# Shaping an antibody interface against TonB

A lone tryptophan, flanked by arginines, sits on a strand of the target, the energy transducer TonB from Allochromatium. The binder is an antibody Fv whose heavy and light chains are marked HC and LC, each numbered sequentially rather than by an antibody scheme. All structures and binding outcomes here are computed, not measured.

Target sequence: MTALQRAIARHQHYPAGARRHGQTGVATLAFVIESDGRLSQIRLAQSSGHASLDQAALQALARLGRFDPIPKSIGRSRWSLRIPIRFDLK

Starting design: VH: EVQLVESGGGLVQPDGSLRLSCAVSGYSAIPGYDWNWIRQAPGKGLEWVASVNPLGLKTYNPSVKGRITISRDDSKNTFYLQMNSLRAEDTAVYYCARADYDGTFIYLDVWGQGTLVTVSS VL: DIQLTQSPSSLSASVGDRVTITCRASQSISPNEGKDRNWYQQKPGKAPKLLIYAASKLQSGVPSRFSGSGSGTDFTLTISSLQPEDFATYYCQQIRGLPTTFGQGTKVEIK

Folding the sequences together gives this model.
Amino acid sequence: MTALQRAIARHQHYPAGARRHGQTGVATLAFVIESDGRLSQIRLAQSSGHASLDQAALQALARLGRFDPIPKSIGRSRWSLRIPIRFDLK
Amino acid sequence: EVQLVESGGGLVQPDGSLRLSCAVSGYSAIPGYDWNWIRQAPGKGLEWVASVNPLGLKTYNPSVKGRITISRDDSKNTFYLQMNSLRAEDTAVYYCARADYDGTFIYLDVWGQGTLVTVSS
Amino acid sequence: DIQLTQSPSSLSASVGDRVTITCRASQSISPNEGKDRNWYQQKPGKAPKLLIYAASKLQSGVPSRFSGSGSGTDFTLTISSLQPEDFATYYCQQIRGLPTTFGQGTKVEIK
């Protein structure tokens, strides 16, 4: 797992109703990392198949809010990323 | 004037291995973009194979998962496709491509000319 | 996986004709009204070339006779007045889901 995936996982919460009903899936989020590390333009790219899981994934990114600033050596002011957020029952 | 040049294609036996290289020139910010491999079987359409993003997240087409690995070497401005357990259906021209973006919309804006991989039957 | 079906698979046209190619997705493409779609042109023996991204935005250097439109599951590429250099194969791509997928292609040939 990348450092970003670990950071997102710390803010990820499994909705109680989805857990109770055995709902699982993968929501794919699209977003931008700004040069100072702020997350922006967060949107659902692909649904997990369950609205509650999709909202939980969006809230995880919103709660994270920021990641590491982009290293200046990269020479870019922003990154566009797509990342899968997995909901499994273990 | 970014240019991408693939190399390493050729004839390979079934179950064999091959490593493709994509050399990037004319611009040195390889870690700032998503880098992709796309393949095209003879007379067929395009199939996405793998990508690696600026943070090192690697993604693969399920059709090749477990047999194919993308990697990059930023110090050499080069990225690679390691292909193992090759099958006849892997016969294709393999293109490397840079992905750029506008907001959250991603697109393949620069392509190499391709390298042919032939898996003998 | 999101499957893309292009219509037609091939067509014959004359210089000056208006050409429309349709791309249909097996699932709706994103809340952004299907803007997670790109179009590429490929000439024989050459690599694909980006024409249109984000459904309707022209890549730099692409002539204005090319346009993209559509929403939901259906998406079109239009060439308003076909030129000799436009005889090629055209591919749509979706970037909503993983894996990203391409249509099977539409070959545009001289009549």

Each trial changes the parent, the best design so far.

## Trial 1

Can HC N53Q, HC D100N and LC R96Y be made without losing binding? Yes, predicted binding improves, and this becomes the parent. HC Gln53, in CDR-H2, keeps target Leu81 and reaches Arg82, hydrogen-bonding its backbone. HC Asn100 trades a salt bridge to target Arg76 for a hydrogen bond, while LC Tyr96 only grazes the target. Glutamine's extra length may help, though no change is isolated.

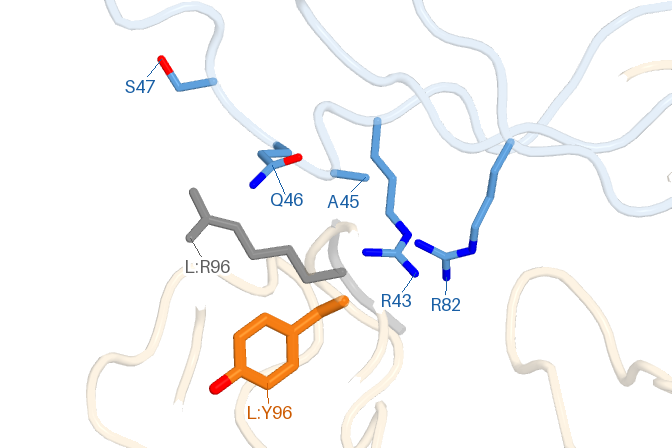
LC R96Y near target Arg43, Ala45 and Gln46, with the old side chain gray, the new orange and the target blue. Only one of the repeated predictions is pictured each time, with dashes for its possible hydrogen bonds; the text counts only contacts that most of the models share.

## Trial 2

Should HC P31V, HC L57M and LC L98S count as a gain? No, predicted binding falls sharply. LC Ser98 loses leucine's contact with target Thr28 and its backbone bond to Gln46. HC Met57 exchanges target Thr2 for Pro84, while HC Val31 still meets Ile74. Lost light-chain packing plausibly contributes.

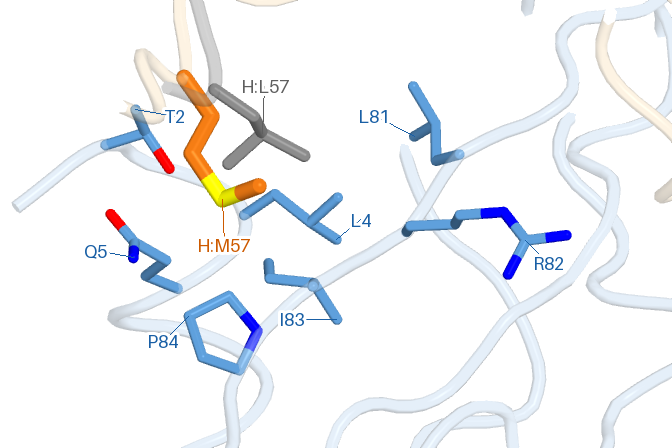
HC L57M near target Thr2, Gln5, Ile83 and Pro84.

## Trial 3

How do HC L55D and LC I95V rate? Very harmful, by prediction, with no reliable pose. In the parent, HC Leu55 nestles against target Leu4, Phe67 and Trp79, and the LC Ile95 backbone bonds to Arg82. Burying a charge in that hydrophobic patch is the likely cost.

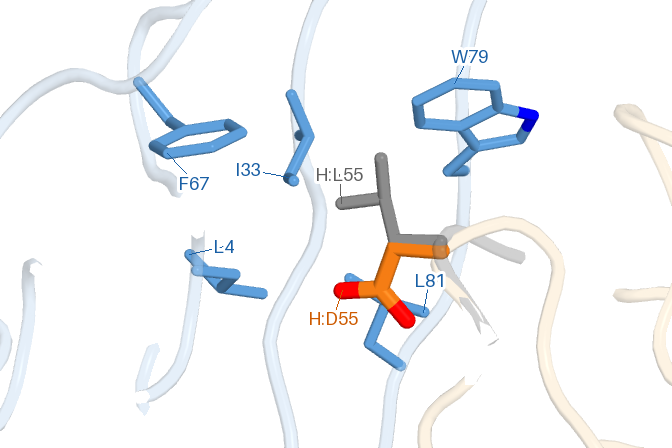
HC L55D, overlaid on the parent's pose, near target Leu4, Phe67 and Trp79.

## Trial 4

Is HC F105Y with LC N32S worse than the parent? No, it is predicted to bind better and is carried forward. Neither new residue steadily touches the target, so direct contacts do not explain the gain. Elsewhere, HC Thr59 meets target Arg82 and the HC Thr104 backbone bonds to Ser80.

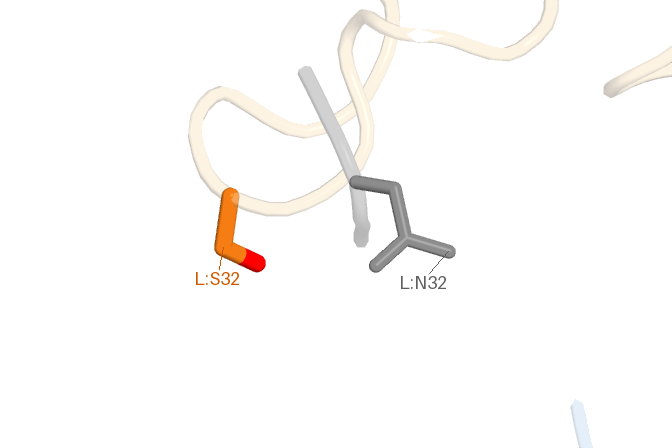
LC N32S, with the old binder overlaid on the new pose and no target residue close enough to draw.

## Trial 5

Are HC N100L, HC Y101I and LC Y96L likely to strengthen binding? No, modelled binding is far weaker. Both CDR-H3 positions release target Arg76, and LC Leu96 leaves target Arg43 for Arg82. Aliphatic side chains offer an arginine neither a hydrogen-bond acceptor nor an aromatic face, which may matter here.

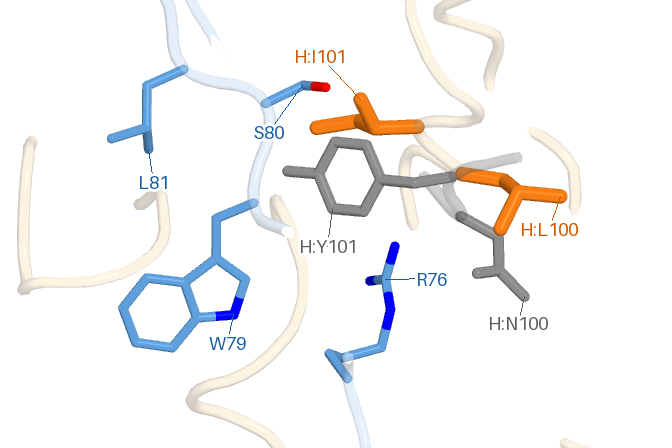
HC Y101I and N100L near target Arg76, Trp79 and Ser80.

## Trial 6

Can HC K58L, HC I106A and LC Y96N be made without losing binding? Yes, predicted binding holds steady, though the parent stays. HC Leu58 makes no steady contact, HC Ala106 loses target Ser80, and LC Asn96 swaps target Arg43 for hydrogen bonds with Ala45 and Arg82. The pose shifts, and gains may offset losses.

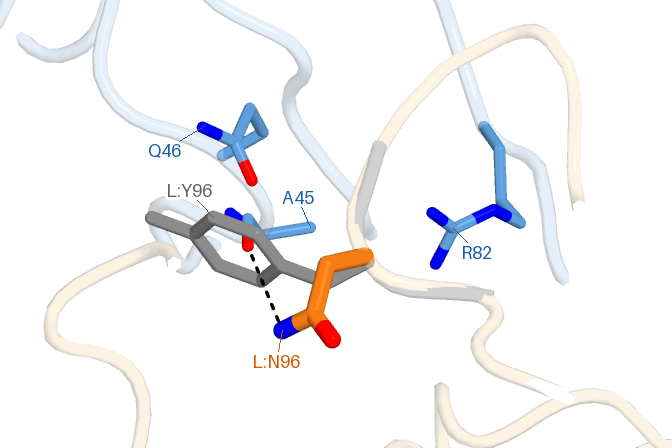
LC Y96N near target Ala45, Gln46 and Arg82, with the old binder overlaid on the new pose.

## Trial 7

Do HC P31K, HC Y33V and LC I95P make a gain-of-binding variant? No, a large loss is predicted. The new CDR-H1 residues settle against target Ile74 and Arg76, but LC Pro95 loses the backbone bond to Arg82. Proline may distort CDR-L3, or lysine may suit this arginine-rich surface poorly.

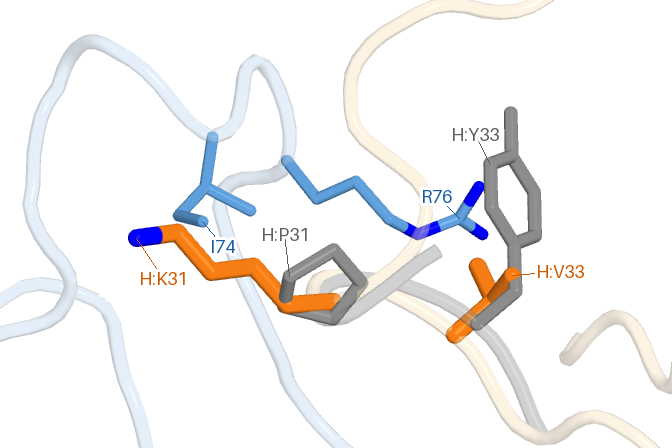
HC P31K and Y33V near target Ile74 and Arg76.

## Trial 8

How do HC L55I, Y101I and G103D rate? Neutral, by prediction, so the parent stays. HC Ile55 stays hydrophobic, touching target Leu4 instead of Phe67 and Trp79. HC Ile101 and Asp103 bond to target Ser80 through their backbones. Y101I is thus tolerable in this company, suggesting it does not explain trial 5 alone.

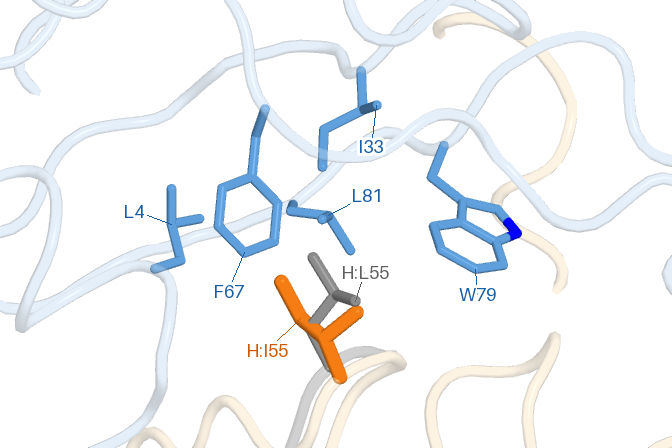
HC L55I near target Leu4, Phe67 and Trp79.

## Trial 9

Is the variant with HC G56R, LC I29V and LC I95V worse? No, computed binding is better, making it the parent. HC Arg56 only brushes target Thr2, LC Val29 has no steady contact, and LC Val95 loses the backbone bond to Arg82. The benefit may be indirect: HC Asp34 gains a salt bridge to target Arg82, and HC Gln53 regains Leu81.

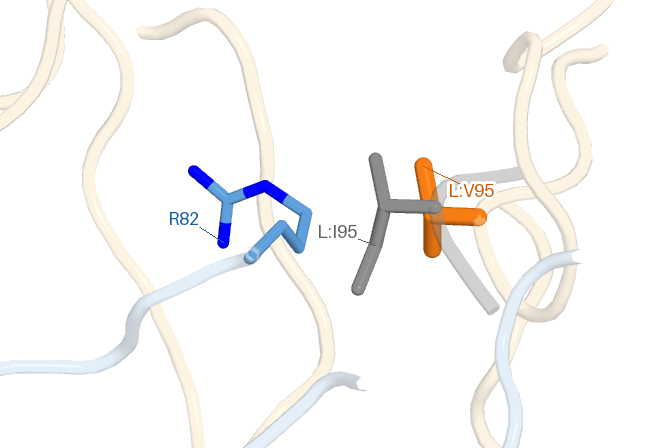
LC I95V near target Arg82.

## Trial 10

Are the reversions HC Q53N, HC Y105F and LC V29I likely to strengthen binding? No, it is predicted to weaken greatly. HC Asn53, one methylene shorter, loses both hydrogen bonds to target Arg82, and the HC Asp34 salt bridge also goes. HC Phe105 rests against target Arg43, while LC Ile29 stays clear. Lost reach is the simplest reading.

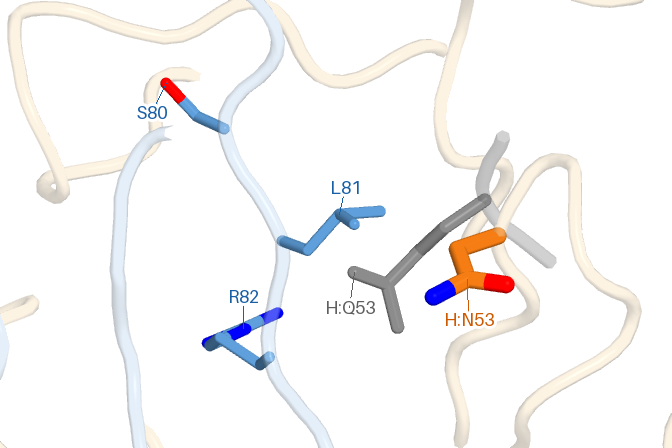
HC Q53N near target Ser80, Leu81 and Arg82.

## Trial 11

Can HC L55F, N100Y and Y101N be made without losing binding? No, expected binding drops steeply. HC Phe55 shifts from target Leu4 and Phe67 toward Ile33 and Leu81. HC Tyr100 loses the bond to target Arg76, and HC Asn101 makes hydrogen bonds but lacks tyrosine's broad packing. As in trial 5, losing a small polar side chain at HC 100 may contribute.

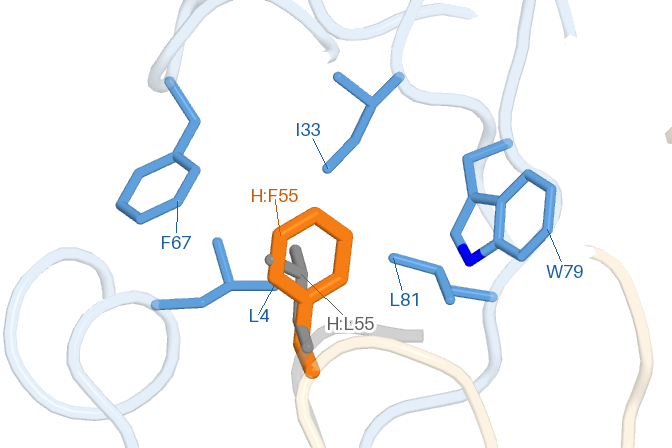
HC L55F near target Ile33, Trp79 and Leu81.

## Trial 12

Should HC L57I, LC Y96I and LC G97A count as a gain? No, predicted binding falls. HC Ile57 keeps target Ile83 but loses Gln5 and Leu81. LC Ile96 retains only its backbone bond to target Arg43, and LC Ala97 adds little. The β-branched isoleucines seem to cover less of these surfaces.

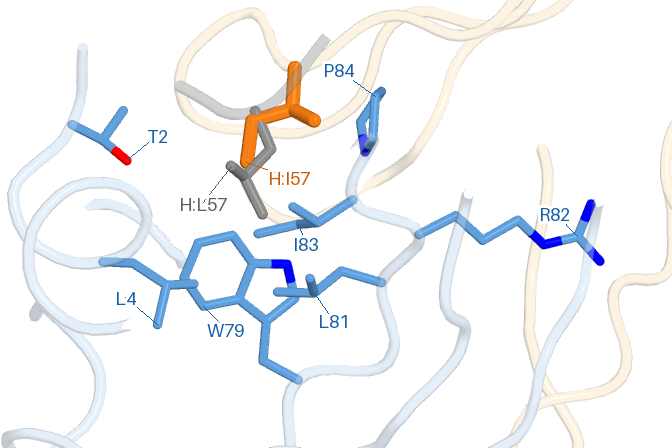
HC L57I near target Leu81 and Ile83.

## Trial 13

How do HC G103N, HC Y105F and LC G97L rate? Neutral in the prediction, and the parent stays. HC Asn103 bonds to target Arg78 instead of Ser80, and LC Leu97 leans on Ala45, perhaps offsetting contacts lost by HC Tyr101. HC Phe105 only skims target Arg43, and its tolerance here points toward the other changes in trial 10.

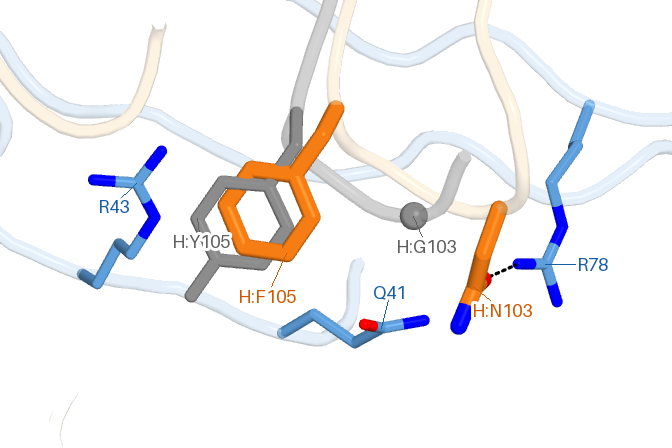
HC G103N and Y105F near target Gln41, Arg43 and Arg78.

## Trial 14

Is HC P54L with HC Y101K worse than the parent? Yes, modelled binding is weaker. HC Leu54 leaves target Leu81 for Ile70 and Ile74, and HC Lys101 stops packing against Arg76 and Arg78. The HC Asp34 salt bridge disappears too. A positive charge beside two arginines is probably unfavorable.

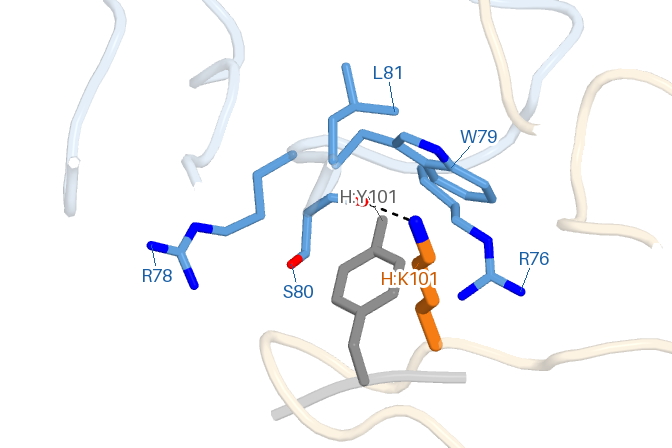
HC Y101K near target Arg76, Arg78 and Trp79.

## Trial 15

Are HC Q53W, LC Y96W and LC L98F likely to strengthen binding? No, the prediction is far worse and yields no dependable pose. The parent's residues engage target Arg82, Arg43 and Thr28, respectively, among others. Larger rings may crowd these contacts, and tryptophan lacks glutamine's amide.

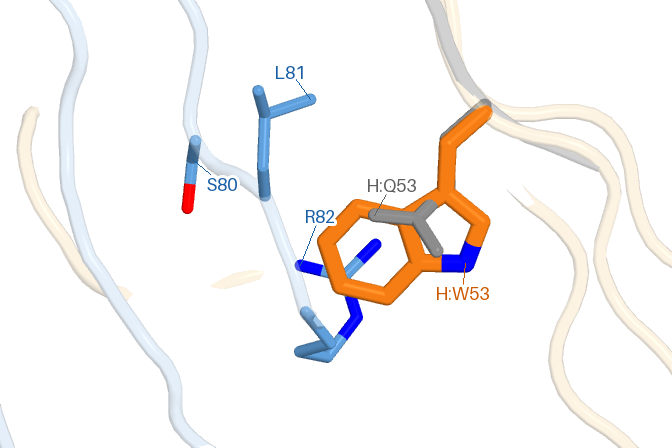
HC Q53W, overlaid on the parent's pose, near target Leu81 and Arg82.

## Trial 16

Can HC T59E and T104W be made without losing binding? No, predicted binding drops greatly, and the binder cannot be confidently placed. In the parent, HC Thr59 touches target Arg82, while HC Thr104 fits against Ala30, Phe31 and Gln41 and bonds to Arg43. Tryptophan probably overfills that space, though glutamate's effect cannot be separated.

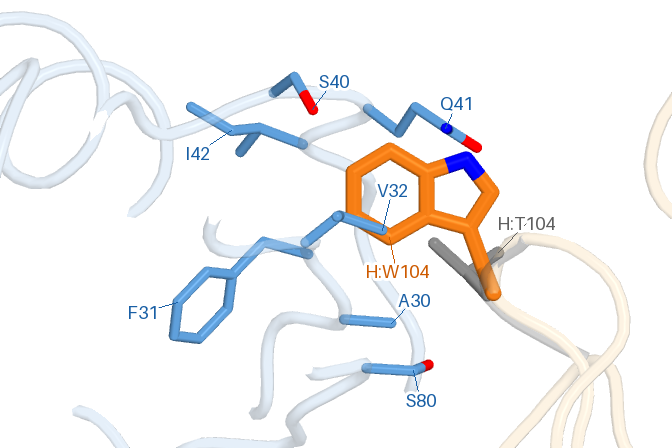
HC T104W, overlaid on the parent's pose, near target Ala30, Phe31 and Gln41.

## What the target wants

The best design comes from trial 9 and is predicted to bind far better than the start. It carries HC N53Q, G56R, D100N and F105Y, with LC I29V, N32S, I95V and R96Y.

Final design: VH: EVQLVESGGGLVQPDGSLRLSCAVSGYSAIPGYDWNWIRQAPGKGLEWVASVQPLRLKTYNPSVKGRITISRDDSKNTFYLQMNSLRAEDTAVYYCARANYDGTYIYLDVWGQGTLVTVSS VL: DIQLTQSPSSLSASVGDRVTITCRASQSVSPSEGKDRNWYQQKPGKAPKLLIYAASKLQSGVPSRFSGSGSGTDFTLTISSLQPEDFATYYCQQVYGLPTTFGQGTKVEIK

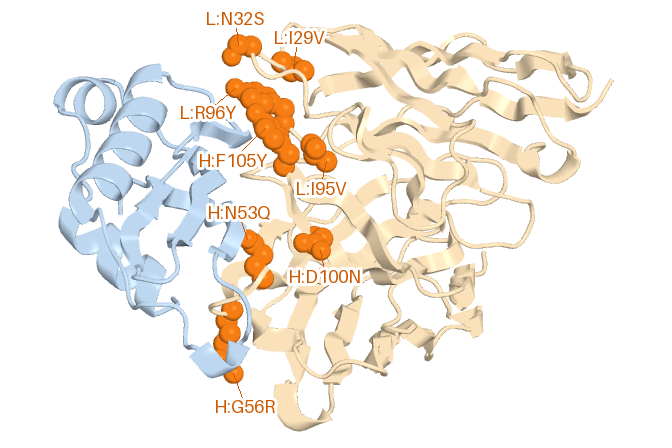
The final complex, with the target pale blue, the binder pale orange and side chains that differ from the start as orange spheres.

Because changes always come in groups, preferences at single positions are inferences. The predictions favor a hydrophobic CDR-H2, with HC Pro54, Leu55 and Leu57 covering target Leu4, Phe67, Trp79, Leu81 and Ile83. They also favor partners for the target's arginines: a long amide at HC 53 and an acid at HC 34 for Arg82, a small polar residue at HC 100 and tyrosine at HC 101 for Arg76, and compact HC Thr104 with LC Tyr96 for Arg43. Leucine suits LC 98, against target Thr28 and Ala45.

The predictions argue against negative charge at HC 55, positive charge at HC 101, hydrophobic replacements at HC 100, a shorter side chain at HC 53, and bulky rings at HC 53 or 104.